Side-chain replacements in a nanobody against Neisseria Tai4

The site on Tai4, a type VI secretion system amidase immunity protein from Neisseria, mixes aromatic and polar side chains on helices with a short, glycine-containing loop. A binder must cover the nonpolar surface while supplying hydrogen bonds to the polar groups that it shields from water.

Target sequence: MKQMLSIFLLLAIYILPAHAQQDSLLERRKLLQNWGFSHCLYHFGEGKWLKEDVGAASGVYFQAGGHQAPAYQAIKKFINNAMINSKETDSQNNKLIFYKCLKIYNSNEYKRMIKKMDKYS

Starting nanobody sequence: QVQLQESGGGLVQPGGSLRLSCAASGTILSLNYVGWYRQAPGKERELVASINSRGNTLYAESVEGRFTISRDNVKNTLYLQMNSLKPEDTAMYYCRDFSTNSWGQGTQVTVSS

The predicted pose of the binder on its target:
């Protein structure tokens, strides 16, 4: 009886922390990834309505987020560099900010950068 | 509604330090997601520092390494420790509770010789 109870407690402890840790890690990555998209639109976008809305969105993702400050600074620098180096316009010389921010969001390089930030989580 | 009151501003020489405080009162007694903004004359208000419900912080690039945000949820008080102050830090400083979208009235910081 003590041996079976001890095994059950060990399994419950191992399963619960491991499952909760994995869910939390994946969720923390998504929150940081989404924060970066909101930062991109906030920093490079124009218009009061847009900046207010994406500023609020960045707050939502930061509020729920689980990274220390170096992660946010690194993601900000990554996005700023990628946007500055992007030269795309359409035939009417629109800046295509939303398109460029979303392209970065979906890129493999960005996803790898998000994973690198686990050391700050 | 939460009510916020900033204090601790003043005149300081370049290289000096100040500690701002933001006291919260009202029906919400914990500062879960809070931050400091500043507005210099002729400029838009900018986020300087914020701290989320887990205690993680975010700083503007211009103040990283010089400013430290902290809070005391027992006292319902938000702090901003400002070191190595520069003339460009001169601004009206406001605290904000993001959960209630509440703002303080501000405290002036002037960095001048």
């Amino acid at each position: 009886m003590k041996q079976m109870l001890s095994i059950f407690l060990l399994l419950a402890i191992y399963i619960l922390p491991a499952h909760a840790q994995q869910d939390s890690l994946l969720e923390r990555r998504k929150l940081l990834q989404n924060w970066g998209f909101s930062h991109c639109l906030y920093h490079f976008g124009e218009g009061k309505w847009l900046k207010e809305d994406v500023g609020a969105a960045s707050g939502v993702y930061f509020q729920a987020g689980g990274h220390q400050a170096p992660a946010y600074q690194a993601i900000k620098k990554f996005i700023n560099n990628a946007m500055i180096n992007s030269k795309e316009t359409d035939s009417q010389n629109n800046k295509l900010i939303f398109y460029k921010c979303l392209k970065i969001y979906n890129s493999n390089e960005y996803k790898r950068m998000i994973k690198k930030m686990d050391k700050y989580s | 509604q939460v009510q916020l009151q900033e204090s601790g501003g003043g005149l300081v020489q370049p290289g000096g330090s100040l500690r701002l405080s933001c006291a919260a009162s009202g029906t919400i007694l914990s500062l879960n997601y809070v931050g400091w903004y500043r507005q210099a004359p002729g400029k838009e208000r900018e986020l300087v520092a914020s701290i989320n419900s887990r205690g993680n912080t975010l700083y503007a690039e211009s103040v990283e390494g010089r400013f430290t945000i902290s809070r005391d949820n027992v006292k319902n008080t938000l702090y901003l420790q400002m070191n190595s102050l520069k003339p460009e830090d001169t601004a009206m400083y406001y605290c904000r509770d993001f959960s209630t979208n509440s703002w303080g009235q501000g405290t002036q910081v002037t960095v001048s010789s």

All structures and effects described here are computed, not measured. Numbering is sequential along each chain and follows no antibody scheme. Residues belong to the binder unless marked as the target's. Each candidate is made from, and compared with, the incumbent, the best design so far.

In the S50A variant, the binder's predicted hold on the target is stronger. This CDR2 residue only grazes target F62, as either serine or alanine. Removing a hydroxyl beside an aromatic ring may lower the cost of excluding water. S50A is carried forward.

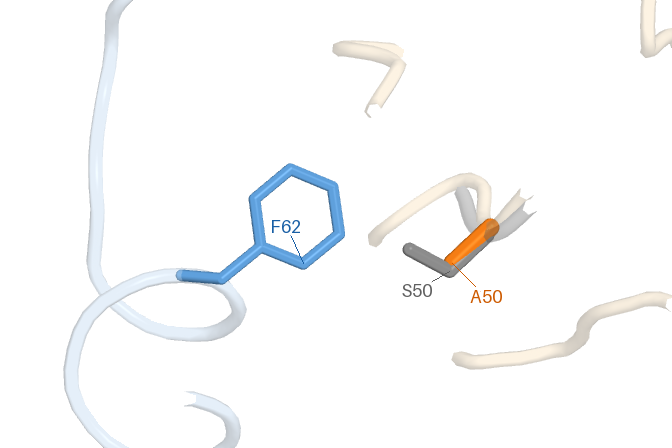
S50A beside target F62, with the old side chain gray, the new one orange and target residues blue. The close-ups each come from a single predicted structure, whose polar contacts are dashed; the text counts only contacts that most of the models share.

Combining Y33Q, S53D and N56Y yields a binder predicted to grip far less firmly. In the incumbent, Y33 of CDR1 rests against target F62 and Q63. In CDR2, S53 hydrogen-bonds to target Q63 through both backbone and side chain, and N56 lies against target H67. The candidate cannot be placed reliably, so its contacts are unknown, and it is dropped.

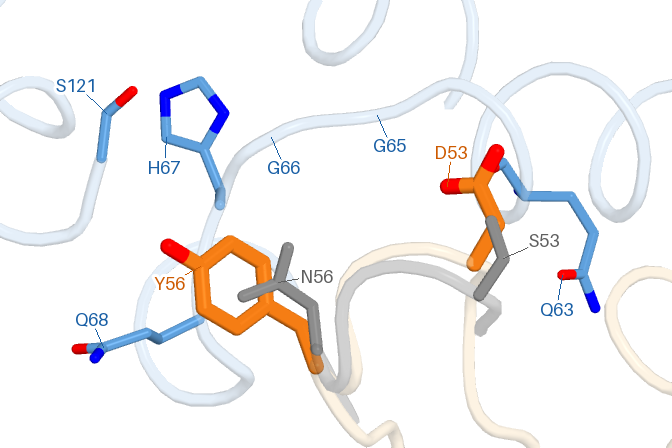
N56Y and S53D with target Q63 and G65 through Q68.

The computed call for Y33L, S53D and T57R is a large loss. Leucine removes the ring beside target F62, aspartate brings charge to the position facing target Q63, and arginine replaces a CDR2 threonine that brushes target A69 and its surroundings. No dependable binding mode emerges, and any of the three may be responsible.

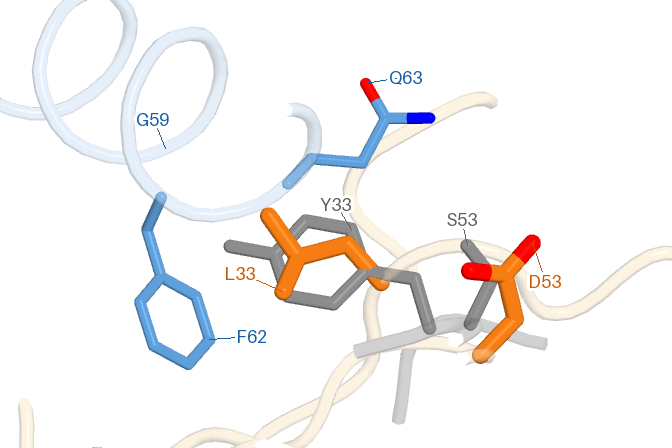
Y33L and S53D with target G59, F62 and Q63.

For Y33N, S53N and N56D, predicted binding is sharply down. The new side chains can all form hydrogen bonds, but their shapes may not suit the contacts with target F62, Q63 and H67. The candidate's placement is uncertain, and the S50A design stays.

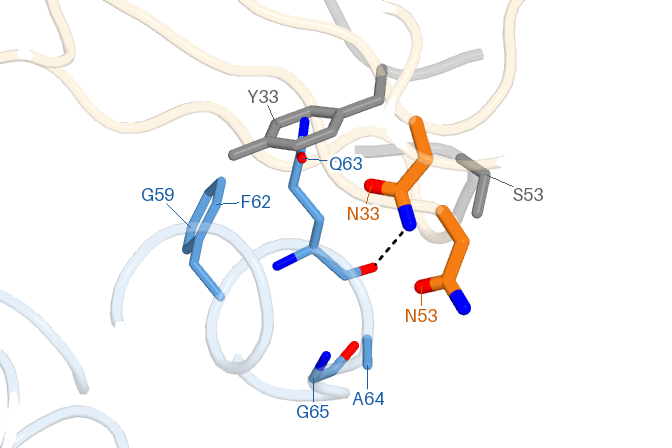
Y33N and S53N with target G59 and F62 through G65.

For N56Y alone, the predicted outcome is a loss of affinity. Asparagine touches target H67, whereas tyrosine spreads across target G66, H67 and Q68. The wider contact does not explain the loss, and the incumbent stands.

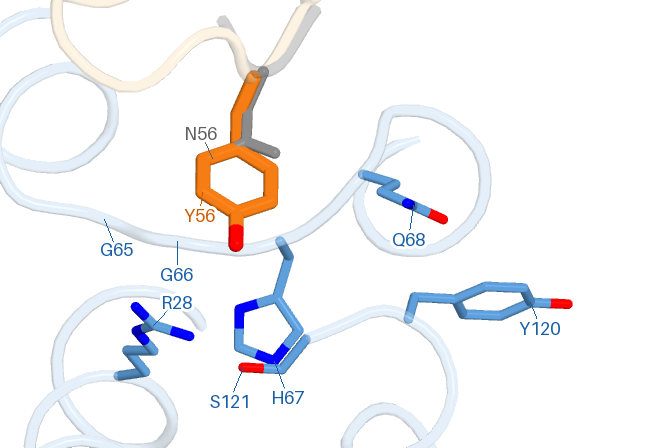
N56Y with target residues including G65 through Q68.

Applied to the incumbent, N56Y with F98P is predicted to favor binding. Y56 again covers target G66 through Q68, while position 98 in CDR3 makes no persistent contact as either residue. Elsewhere, N32 of CDR1 now touches target Q63, the Y33 backbone hydrogen-bonds to that same glutamine, and framework E44 forms a salt bridge with target K51. Only F98P separates this candidate from the previous one, so proline appears to act indirectly, perhaps by restricting the shape of CDR3. Both replacements are kept.

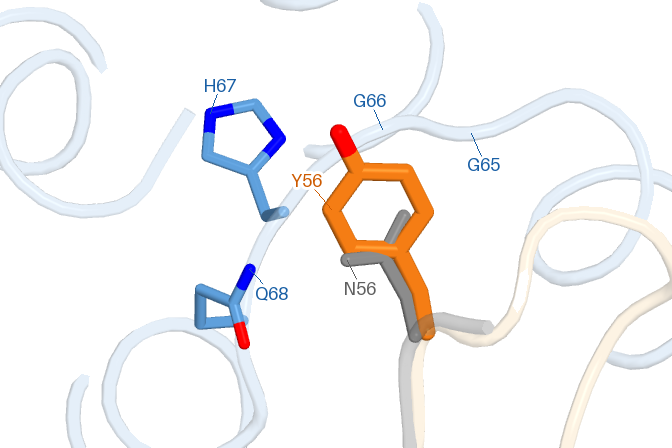
N56Y with target G65, G66, H67 and Q68.

In the S53A variant, the modelled hold on the target is far weaker. Alanine lacks the hydroxyl that bonds to target Q63, and the binder no longer has a well-defined position. This isolated change suggests that the bond matters, and its disruption may have contributed to the earlier losses involving S53. Serine stays.

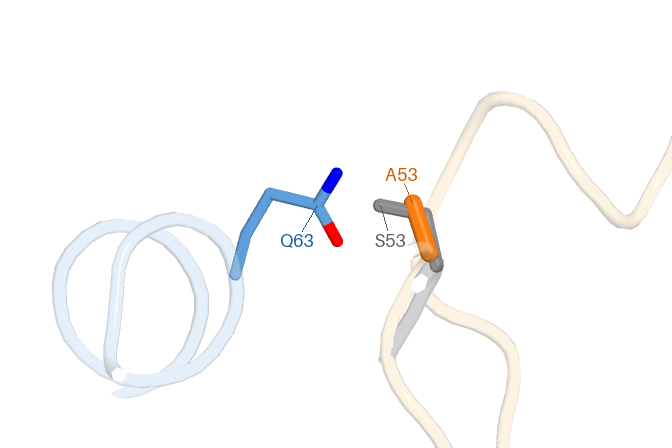
S53A with target Q63.

N52Y with S53R yields a binder expected to grip much less firmly. N52 in CDR2 hydrogen-bonds to the backbone of target F62 and G65 and nestles against target F62 and Q63. Two bulky replacements plausibly crowd this close polar fit, although the candidate gives no trustworthy structure to confirm it. Neither is retained.

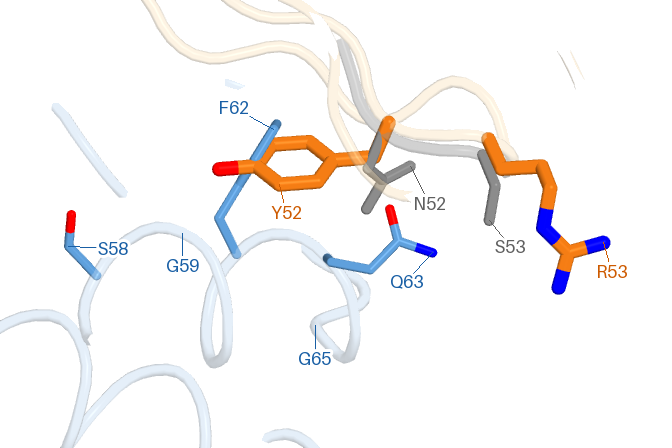
N52Y and S53R laid onto the earlier design's pose, with target residues including F62, Q63 and G65.

The predicted call for Y33R, N52Q and Y59F is a large loss. The incumbent's Y33 covers target G59, F62 and Q63, while its Y59 in CDR2 touches target A69 and bonds through its backbone to target K76. Arginine trades a ring for a charge, and glutamine may overreach the backbone partners of N52. With the binding mode unresolved, these remain conjectures, and the incumbent stays.

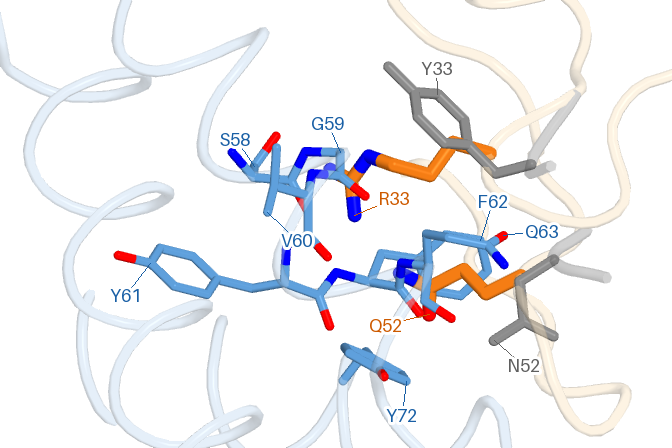
Y33R and N52Q laid onto the earlier design's pose, with target S58 through Q63 and Y72.

For Y33F, computed binding is far down. Phenylalanine still meets target F62 and Q63, but loses the contact with target G59 and the backbone bond to target Q63. Also lost are the N32 contact and S53 backbone bond with that glutamine, and a backbone-to-backbone bond between T57 and target A69. The tyrosine hydroxyl may therefore help seat the wider interface, and Y33 is retained.

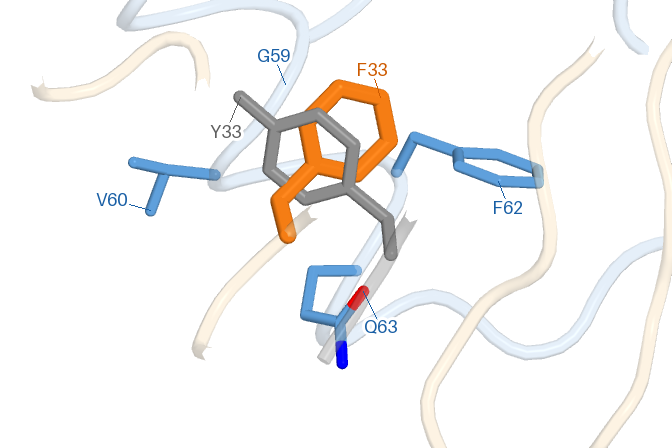
Y33F with target G59, V60, F62 and Q63.

For N32R, N52S and L58A, the prediction is a large loss of affinity. L58 in CDR2 lies against target W35, F62 and Y72, an aromatic patch that alanine is probably too small to cover. The other replacements alter two partners of target Q63. The candidate has no reliable placement and is dropped, with the three effects unseparated.

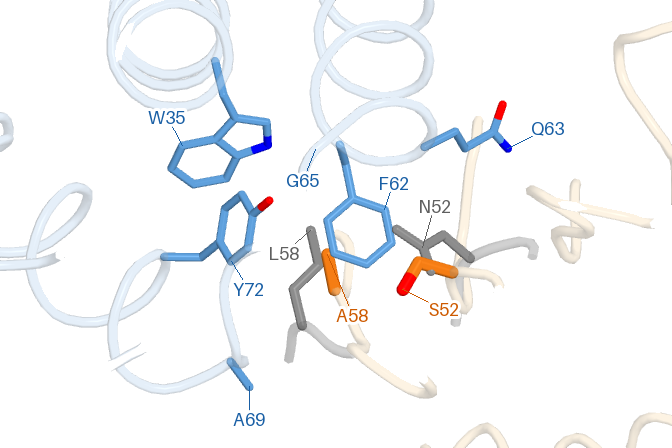
L58A and N52S with target residues including W35, F62, G65 and Y72.

Applied together, R54Y, L58Y and Y59L are predicted to strongly disfavor binding. R54 in CDR2 hydrogen-bonds to the backbone of target A64 and G65. Tyrosine may fail to reproduce those bonds or to fit the space of L58, and leucine changes the shape offered to target A69. The modelled complex is too uncertain to distinguish these possibilities, and the incumbent stands.

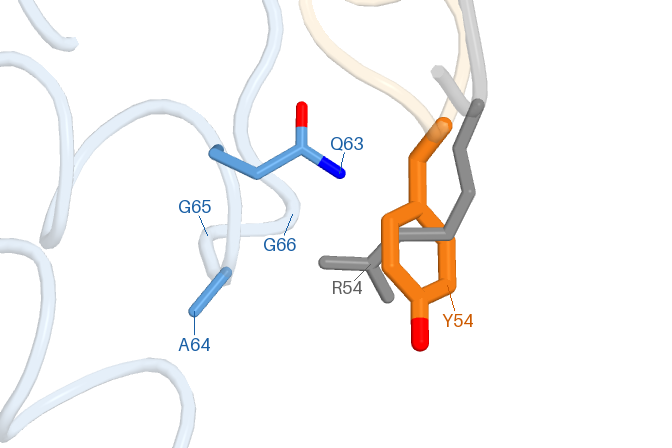
R54Y laid onto the earlier design's pose, with target Q63 through G66.

In the variant with I28T, R54K and T57A, the predicted hold is stronger. Position 28 in CDR1 has no lasting target contact before or after. K54 keeps the bond to the backbone of target A64 but not target G65, and A57 preserves the backbone-to-backbone bond with target A69. These contacts do not explain the gain, and no single replacement can be credited. All three are carried forward.

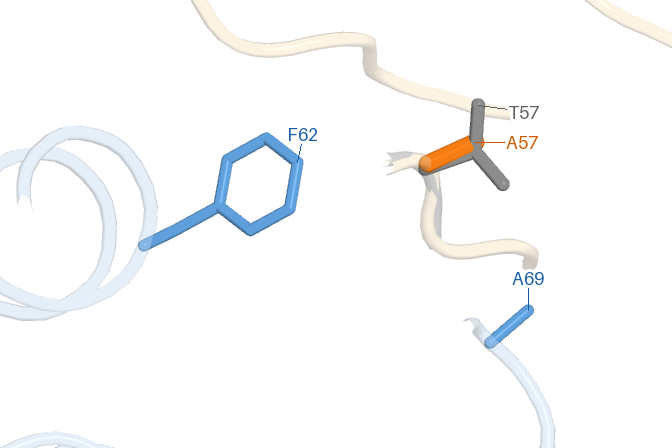
T57A with target F62 and A69.

N52K with K54L yields a binder predicted to grip far less firmly than the new incumbent. A long, charged lysine replaces the compact amide bonded to target F62 and G65, and a leucine side chain cannot bond to target A64. Either could unsettle recognition of the target backbone, but no clear binding mode is found. Both are discarded.

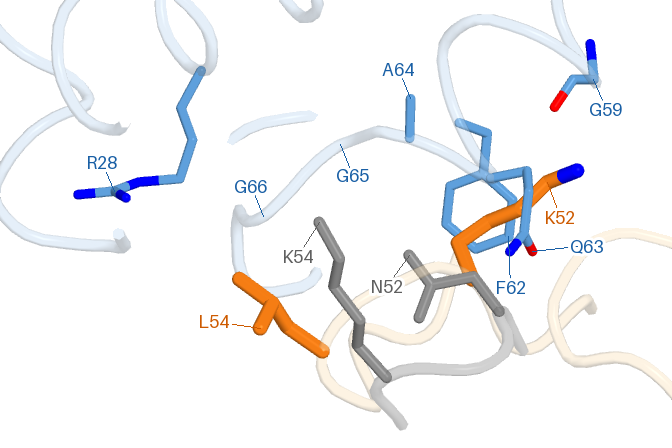
N52K and K54L laid onto the earlier design's pose, with target residues including F62 through G66.

The computed call for S99T is a large loss. Neither residue at this CDR3 position contacts the target consistently, yet the backbone bond between A57 and target A69 disappears. The branched side chain may shift the loop and thereby the binder's seating, though local contacts offer no explanation. S99 stays.

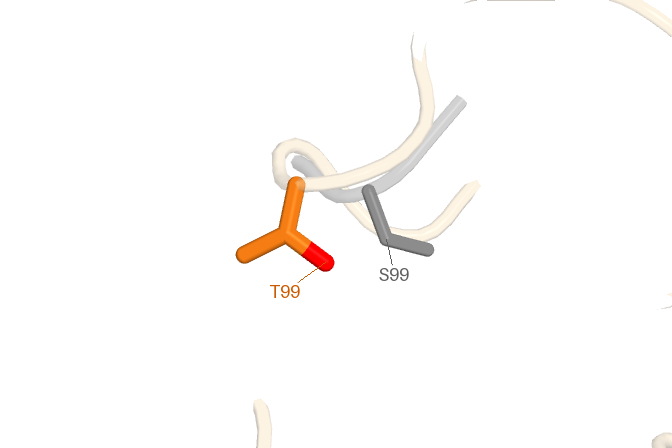
S99T, with no target residue close enough to be drawn.

For A57W with Y59F, predicted binding is steeply down. W57 loses the backbone bond to target A69 and only skims target F62, Q68 and A69. F59 keeps its backbone bond to target K76 but no longer rests on target A69. The bulky indole may hold this stretch away from the target, although the missing tyrosine hydroxyl could also contribute. Neither replacement is kept.

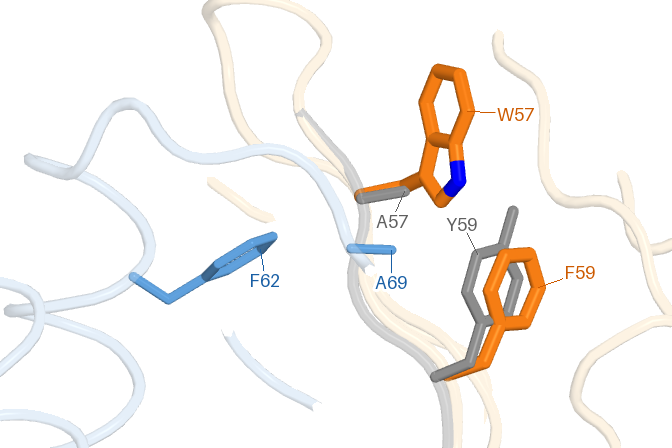
A57W and Y59F with target F62 and A69.

The best design overall carries I28T, S50A, R54K, N56Y, T57A and F98P. It is predicted to bind far better than the starting nanobody, and its interface is modelled with confidence.

Final sequence: QVQLQESGGGLVQPGGSLRLSCAASGTTLSLNYVGWYRQAPGKERELVAAINSKGYALYAESVEGRFTISRDNVKNTLYLQMNSLKPEDTAMYYCRDPSTNSWGQGTQVTVSS

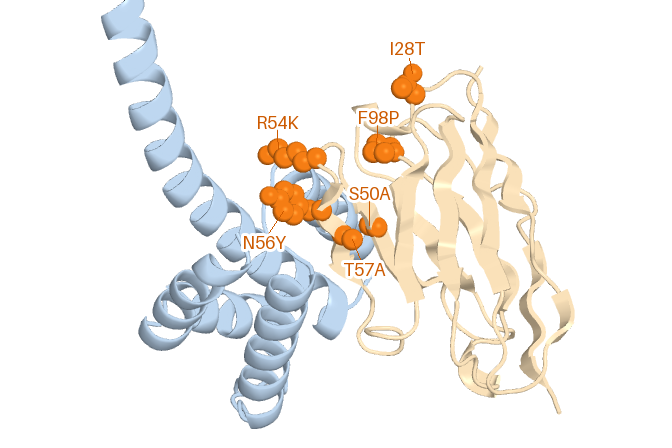
The final complex, with the target pale blue, the binder pale orange and side chains that differ from the start as orange spheres.

The predictions favor an interface built from CDR2 and Y33 around target F62 and Q63. Single replacements give the clearest support, for tyrosine over phenylalanine at binder position 33, serine over alanine at 53 and alanine over serine at 50. Combined replacements point less firmly to a compact amide at 52, a hydrogen-bond donor such as lysine at 54, and leucine at 58 against the aromatic patch. They also suggest a small residue at 57 and tyrosine at 59 beside target A69. Proline at 98 is favored alongside Y56, a pairing that brings in the salt bridge from E44 to target K51, whereas N56Y alone is disfavored. The predictions argue against removing the hydroxyls at 33 and 53, adding bulk or charge at 52, 53 and 57, and treating CDR3 positions such as 99 as free to vary because they lack direct contacts.